# Fitting a Minibinder to 5-Hydroxyisourate Hydrolase

The starting design is a 67-residue minibinder whose two helices and connecting loop lie against 5-hydroxyisourate hydrolase from Protostomia. None of these binders has been made or tested; all structures and outcomes are computed.

Target: MAQGSPLTTHILDTARGCPARNVPISLYRRQNDGWHLLANGATNNDGRCPGLLTQQQFTQGTYKLYFDTGAYYNMLDEKGFFPYVEVVFVINEPNQHYHVPLLLSPYSYSTYRGS

Starting binder: LAELYEMRRANRQEMRGVARLLRNPEAVDSAEVRRALRLRLRQLKVMDVELNRLVAVAERHGLGGSQ

Folding the sequences together gives this model.
């Protein structure tokens, strides 16, 4: 049921001082033959991408979030150092909530695991 | 020297952007995000001090940049 998505993200543009909207995102889970796509989306006006996956889809494993930061900067007619950003992480307790945000500027990014 | 000026400018731009985010409750609606932004701001402030020092050294020695 819906406490919301078990895995969430939030992209903030720290140079412009605003949420990073319209950033394309893809979510993958590692399988024997490579990365299996679970969801696609783009950030909304708040820099969030709600509904990436359901609890039923969220199992133990290795996941990858792909952030198309190149497309973001292209839409702004701006240059960034990172054509895309990938964050790979392991989920051992899929019943918990995980927040994996991105603080993004043209020449730097950071991420952390929240809840 | 020109590279150092650009690094300091970009660092200061990000300091202002982080500060703007911290003042925006619509964008920063959790304690975790606020803590992460404050940590980033602290890192940028440390870098600003170091960049100011490096610029001052380069200016005294005439390294790089503008004539």
């Amino acid at each position: 049921m819906a406490q919301g998505s078990p895995l969430t993200t939030h992209i903030l543009d720290t140079a412009r001082g605003c949420p990073a909207r319209n950033v394309p995102i893809s979510l993958y889970r590692r399988q024997n033959d490579g990365w299996h796509l679970l969801a696609n989306g783009a950030t909304n006006n708040d820099g969030r991408c709600p509904g990436l996956l359901t609890q039923q889809q969220f199992t133990q494993g290795t996941y990858k979030l792909y952030f198309d930061t190149g497309a973001y900067y292209n839409m702004l007619d701006e240059k960034g150092f990172f054509p895309y950003v990938e964050v790979v992480f392991v989920i051992n307790e899929p019943n918990q909530h995980y927040h994996v945000p991105l603080l993004l500027s043209p020449y730097s990014y950071s991420t952390y695991r929240g809840s | 020297l020109a590279e150092l000026y650009e690094m300091r400018r970009a660092n200061r731009q990000e300091m202002r952007g982080v500060a703007r985010l911290l003042r925006n409750p619509e964008a920063v609606d959790s304690a975790e995000v606020r803590r992460a932004l404050r940590l980033r701001l602290r890192q940028l402030k440390v870098m600003d001090v170091e960049l100011n020092r490096l610029v001052a050294v380069a200016e005294r020695h005439g390294l790089g940049g503008s004539q």

The binder's first helix sets Glu14, Val18, Arg20 and Leu21 against the target's Leu12 to Cys18 stretch. Its loop reaches the target's Pro19 and Arg48, while its second helix meets Leu103, Ser108 and the tail from Tyr112 to Ser115. Each variant changes the template, meaning the best design so far.

## Variant 1

Problem: Does E14I + V18A show enhanced predicted affinity over the template?

Solution: No, greatly diminished, and the variant cannot be placed reliably. Binder Glu14 hydrogen-bonds to target Thr14 and Ser105, which isoleucine's side chain cannot do. Alanine also offers that threonine less surface than binder Val18. Either loss may matter.

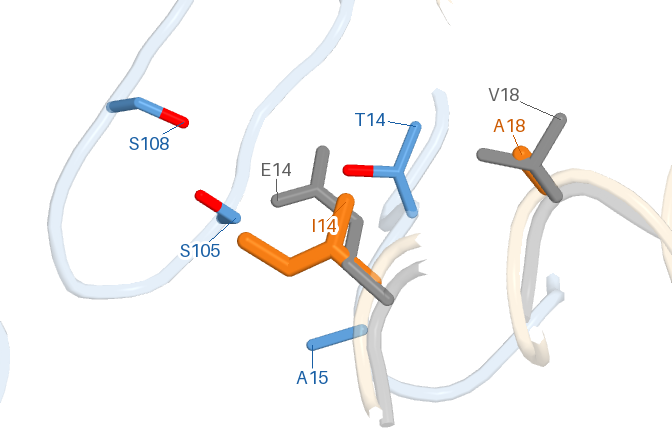
E14I + V18A near target Thr14 and Ser105, with old side chains gray, new ones orange and target residues blue. Each close-up shows one of several predicted models, with close polar atoms joined by dashes; a bond that most other predictions lack is treated as absent in the text.

## Variant 2

Problem: Would E14V + A27F + E32A + L37V be expected to bind less well than the template?

Solution: Yes, far less well. Binder Val14 and Ala32 give up hydrogen bonds to target Thr14, Ser105 and Ser115, and the shorter Val37 only grazes target Leu103. Binder Phe27 adds contact with target Cys18, apparently too little to compensate.

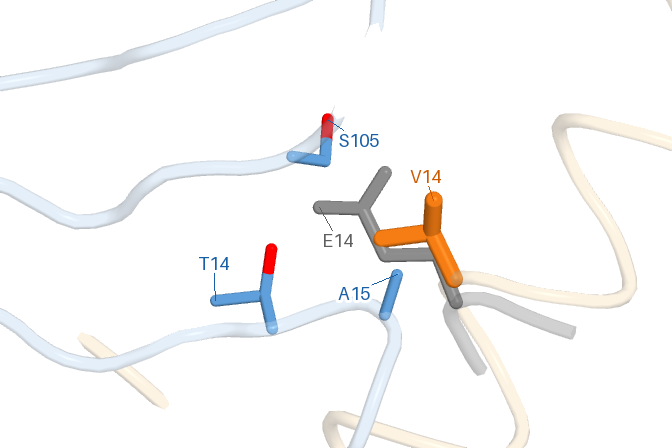
E14V beside target Thr14, Ala15 and Ser105.

## Variant 3

Problem: What happens to predicted binding when the binder carries G17L + L21P + E32M + L37R?

Solution: It deteriorates sharply, with no dependable placement. Proline may distort the first helix where binder Leu21 covers target Leu12, Thr14, Gly17 and Cys18. Arginine also brings charge to a position facing the target's nonpolar Leu103.

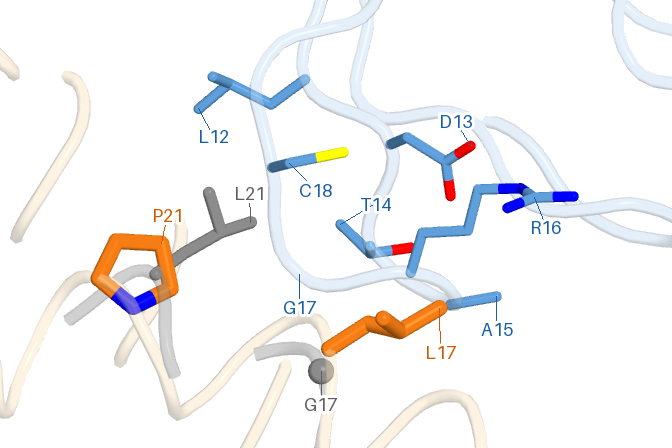
L21P and G17L overlaid on the template's pose, near target Leu12 to Cys18.

## Variant 4

Problem: Does E14I + E32D show enhanced modelled affinity?

Solution: No, much diminished. Binder Ile14 rests against target Thr14, Ala15 and Ser105 without hydrogen bonding, and binder Val18 loses its backbone bond to that threonine. Binder Asp32 still bonds to the target's tail, so position 14 is the likelier cause.

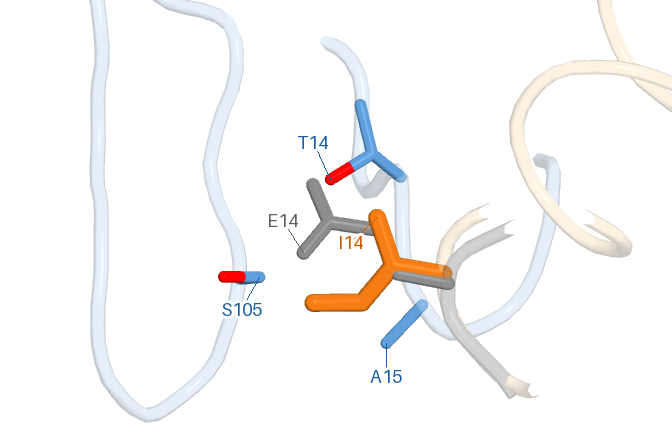
E14I beside target Thr14, Ala15 and Ser105.

## Variant 5

Problem: Would D29A + R40H be expected to bind less well?

Solution: Yes, by a wide margin. Alanine removes the binder loop's salt bridge to target Arg48. Binder His40, shorter than arginine, leans on target Thr14 instead of hydrogen-bonding to Ser108. These losses cannot be weighed separately.

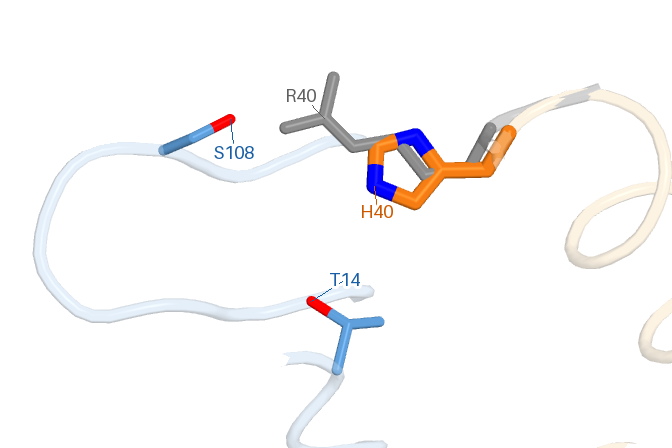
R40H with target Thr14 and Ser108.

## Variant 6

Problem: What happens to computed binding with A27Q + D29E?

Solution: It deteriorates. Binder Gln27 still touches target Pro19, and Glu29 keeps the salt bridge to target Arg48, so the contacts offer no explanation. Longer side chains may cost more to immobilize.

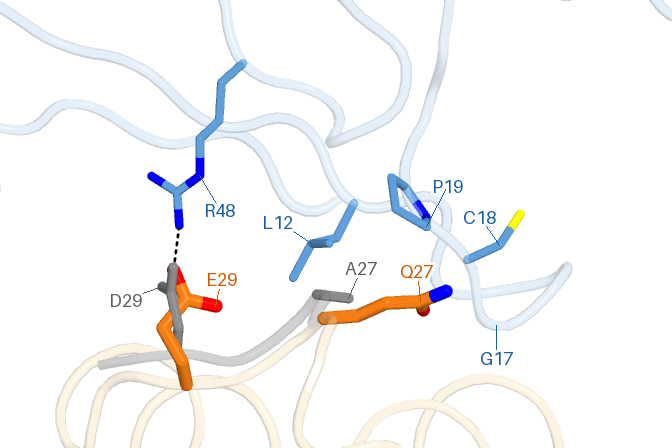
A27Q + D29E near target Pro19 and Arg48.

## Variant 7

Problem: Does G17Y + D29F show enhanced predicted affinity?

Solution: No, severely diminished, and its position is uncertain. Binder Gly17 skims target Thr14 to Gly17, where tyrosine may not fit. Phenylalanine, meanwhile, cannot form a salt bridge with target Arg48.

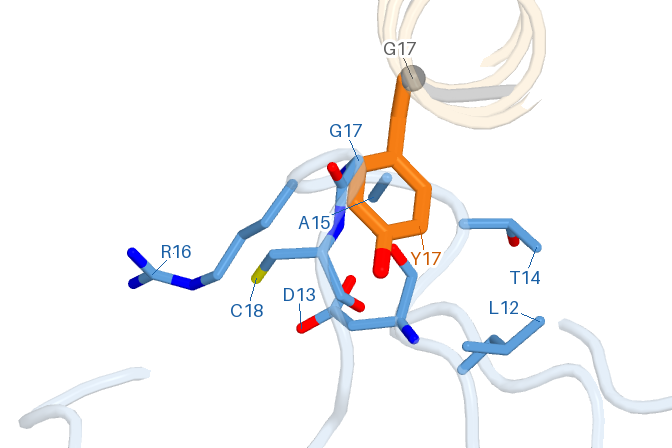
G17Y overlaid on the template's pose, near target Leu12 to Cys18.

## Variant 8

Problem: Would E14L + L21D + E32S + L37F be expected to bind less well?

Solution: Yes, far less well, with no trustworthy arrangement. The binder loses the carboxylate that bonds to target Thr14 and Ser105 and gains one facing the oily target Leu12. Both swaps plausibly mismatch the surface, though the other changes may contribute.

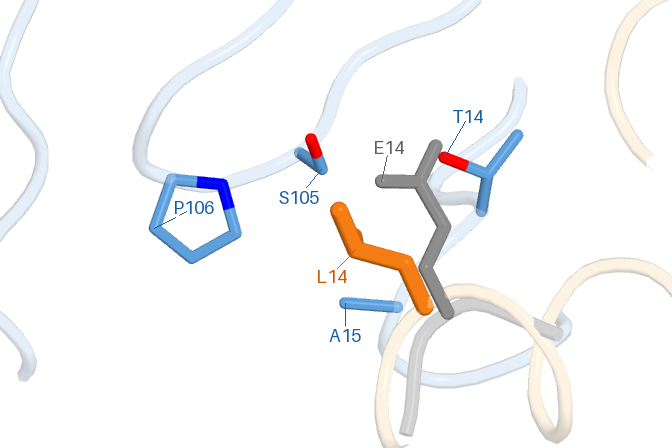
E14L overlaid on the template's pose, near target Thr14 and Ser105.

## Variant 9

Problem: What happens to modelled binding with G17A + R20H + D29N + E32K?

Solution: It drops steeply, and the docking is unreliable. Binder Asn29 lacks the charge that pairs with target Arg48, while Lys32 replaces a hydrogen-bond acceptor beside target Ser115 with a positive donor. Neither change is isolated.

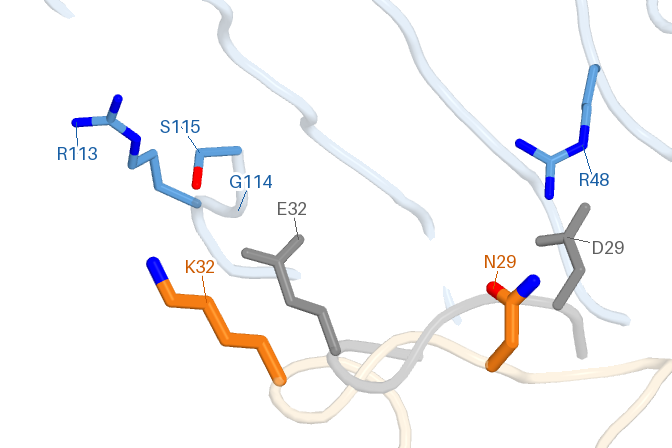
E32K and D29N with target Arg48 and Arg113 to Ser115.

## Variant 10

Problem: Does Y5R + R34I show enhanced predicted affinity?

Solution: Yes, enhanced, and this becomes the template. Neither position, one in each binder helix, steadily touches the target before or after. Contacts leave the gain unexplained; an effect on the binder's own fold is possible.

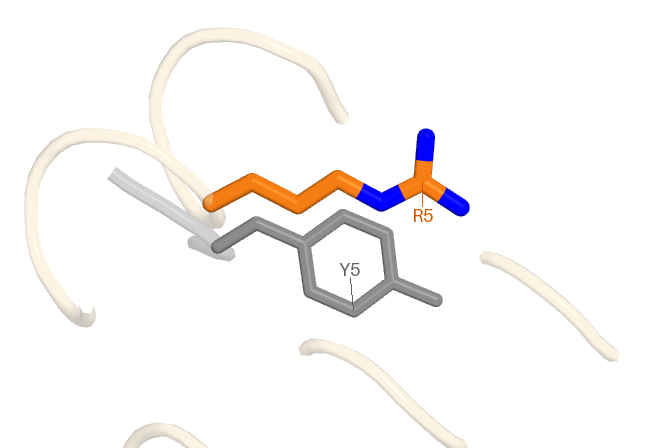
Y5R, with no target residue close enough to draw.

## Variant 11

Problem: Would L21F + E32D be expected to bind less well than the new template?

Solution: Yes, much less well. Binder Phe21 keeps target Leu12, Gly17 and Cys18 but loses Thr14, and binder Ala27 leaves target Pro19. The rigid ring may fit less snugly than leucine. Binder Asp32 retains the bond to target Ser115's backbone but loses Gly114.

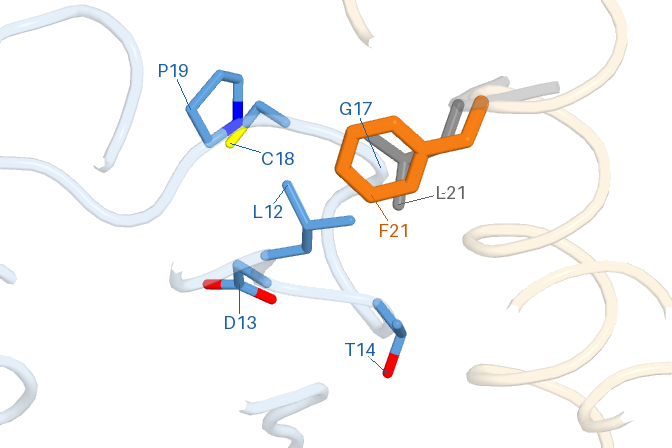
L21F among target Leu12, Thr14, Gly17 and Cys18.

## Variant 12

Problem: What happens to computed binding with Q13R + A36G?

Solution: It deteriorates. Binder Arg13 gains a salt bridge to target Glu78 but approaches the like-charged Arg16. Binder Gly36 loses alanine's firm contact with target Tyr112 and may loosen the helix. Added contacts from binder Glu32 and Leu37 apparently fail to compensate.

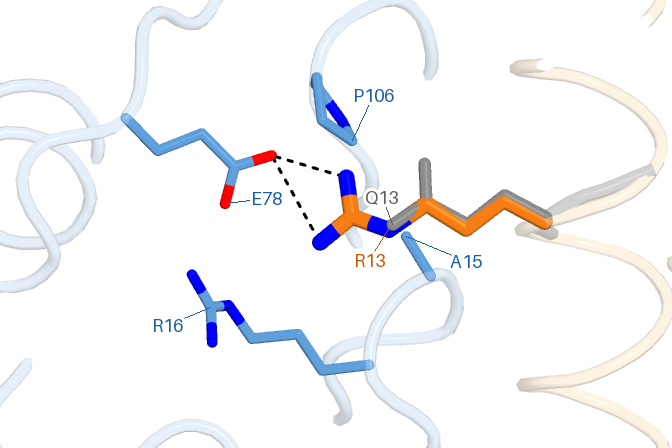
Q13R with target Ala15, Arg16 and Glu78.

## Variant 13

Problem: Does E32D + V33A + M47R + V55I show enhanced modelled affinity?

Solution: Yes, enhanced, and all these changes enter the template. Binder Asp32 keeps the contacts with target Gly114 and Ser115's backbone, adding a side-chain bond to that serine which the template's Glu32 lacks. Binder Ala33 just brushes target Tyr112; Arg47 and Ile55 make no steady contact. Because E32D also appears in variants 4 and 11, the credit belongs to the combination.

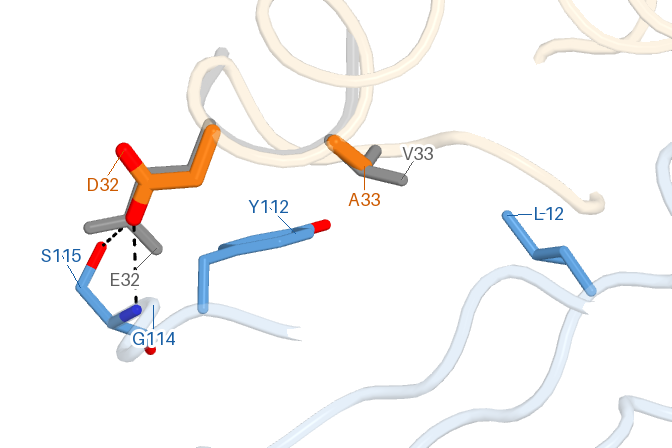
E32D and V33A near target Tyr112, Gly114 and Ser115.

## Variant 14

Problem: Would V18Y + V28K be expected to bind less well than this template?

Solution: Yes, far less well. Binder Tyr18 reaches target Leu103 but loses the backbone bond to Thr14, and Lys28 leaves target Leu12. Binder Arg40 and Ala27 release target Ser108 and Pro19, and binder Glu26 nears the like-charged target Asp46. The bulky ring may shift the whole binder.

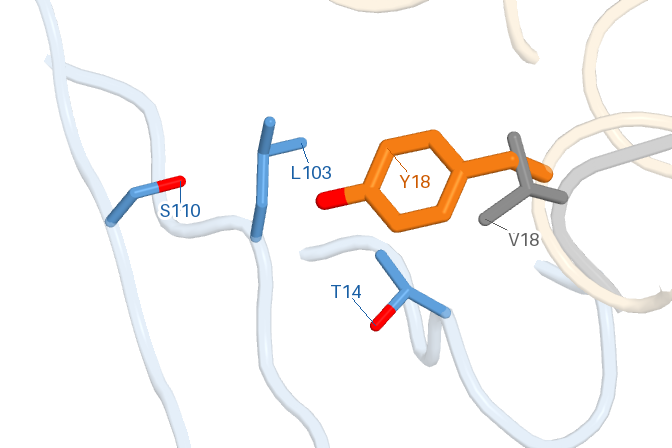
V18Y with target Thr14, Leu103 and Ser110.

## Variant 15

Problem: What happens to predicted binding with R20D + L21R + V28T + R40E?

Solution: It deteriorates greatly, leaving no credible placement. The new acidic side chains cannot donate hydrogen bonds to target Arg16's backbone and Ser108 as the binder's arginines do. Binder Arg21 probably also suits target Leu12 poorly.

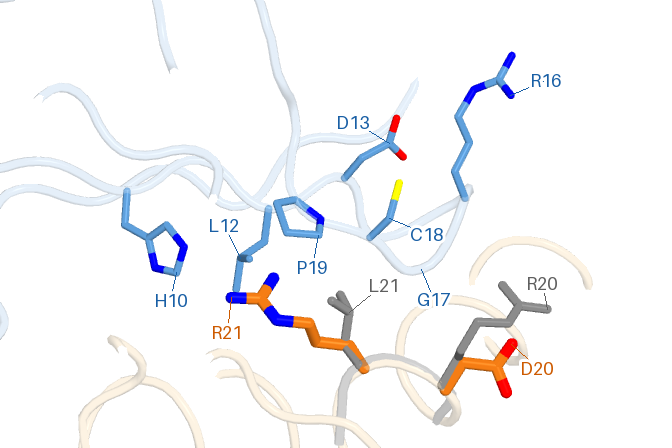
L21R and R20D overlaid on the template's pose, near target Leu12, Arg16 and Gly17.

## Variant 16

Problem: Does H61F + S66N show enhanced computed affinity?

Solution: No, comparable, so the template stays. Both positions lie near the binder's C-terminus, without steady target contact before or after, which fits the level result.

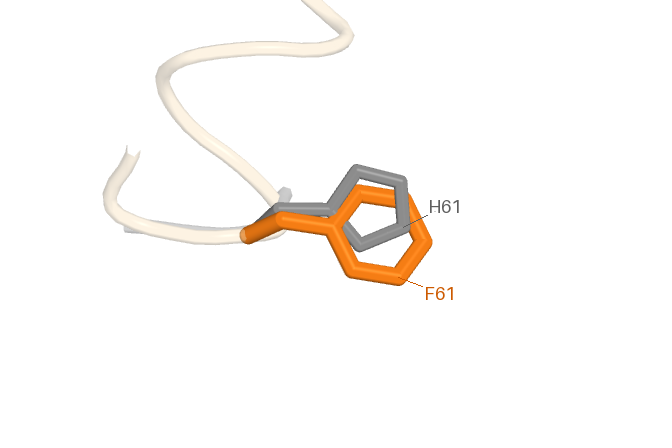
H61F, with no target residue close enough to draw.

## Variant 17

Problem: Would R20W + L21F + A27Q + D29G be expected to bind less well?

Solution: Yes, much less well. Binder Trp20 loses the bond to target Arg16's backbone, Phe21 again misses target Thr14, and Gln27 and Gly29 abandon target Pro19 and Arg48. Binder Asp32's hold on the target's tail also loosens. New contacts with target Tyr107 and Ala15 seem a poor trade.

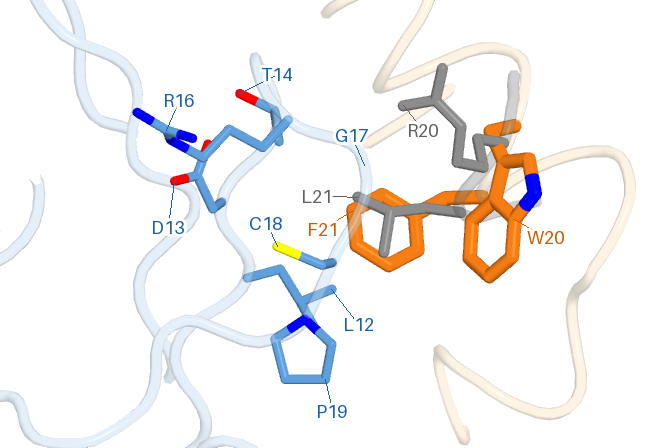
L21F and R20W near target Leu12, Thr14, Arg16 and Gly17.

## What the target wants

The best design is variant 13, carrying Y5R + E32D + V33A + R34I + M47R + V55I. It is predicted to bind better than the start, through a confidently modelled interface.

Final binder: LAELREMRRANRQEMRGVARLLRNPEAVDSADAIRALRLRLRQLKVRDVELNRLIAVAERHGLGGSQ

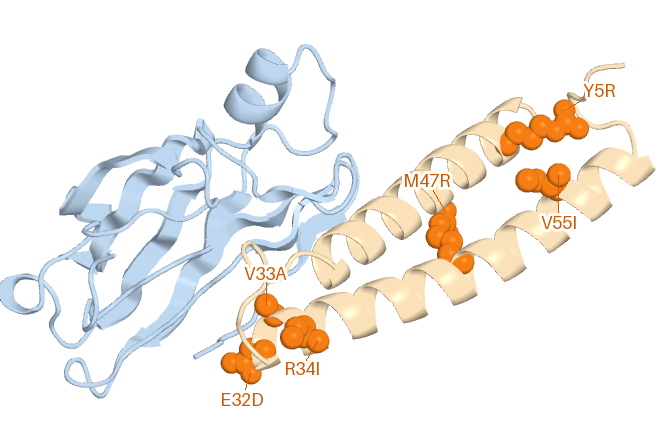
The final complex, with the target pale blue, the binder pale orange and changed side chains as orange spheres.

Because changes always come in groups, each position's preference is an inference. In the first helix, the predictions favor Glu14 to hydrogen-bond with target Thr14 and Ser105, a compact Val18 against that threonine, and room-saving Gly17. They favor Arg20 as a donor to target Arg16's backbone and the aliphatic Leu21 over target Leu12 and Cys18.

In the loop, they favor a small Ala27 on target Pro19 and an acidic Asp29 opposite Arg48. The second helix does best with an acid at 32 for target Ser115, Ala36 on Tyr112, Leu37 on Leu103 and a long Arg40 reaching Ser108.

The predictions argue against nonpolar replacements at binder position 14, bulk at 17 and 18, charge, proline or a ring at 21, and losing the acid at 29. Both gains preserve the core contacts and arise from sets of changes lying mostly outside the interface.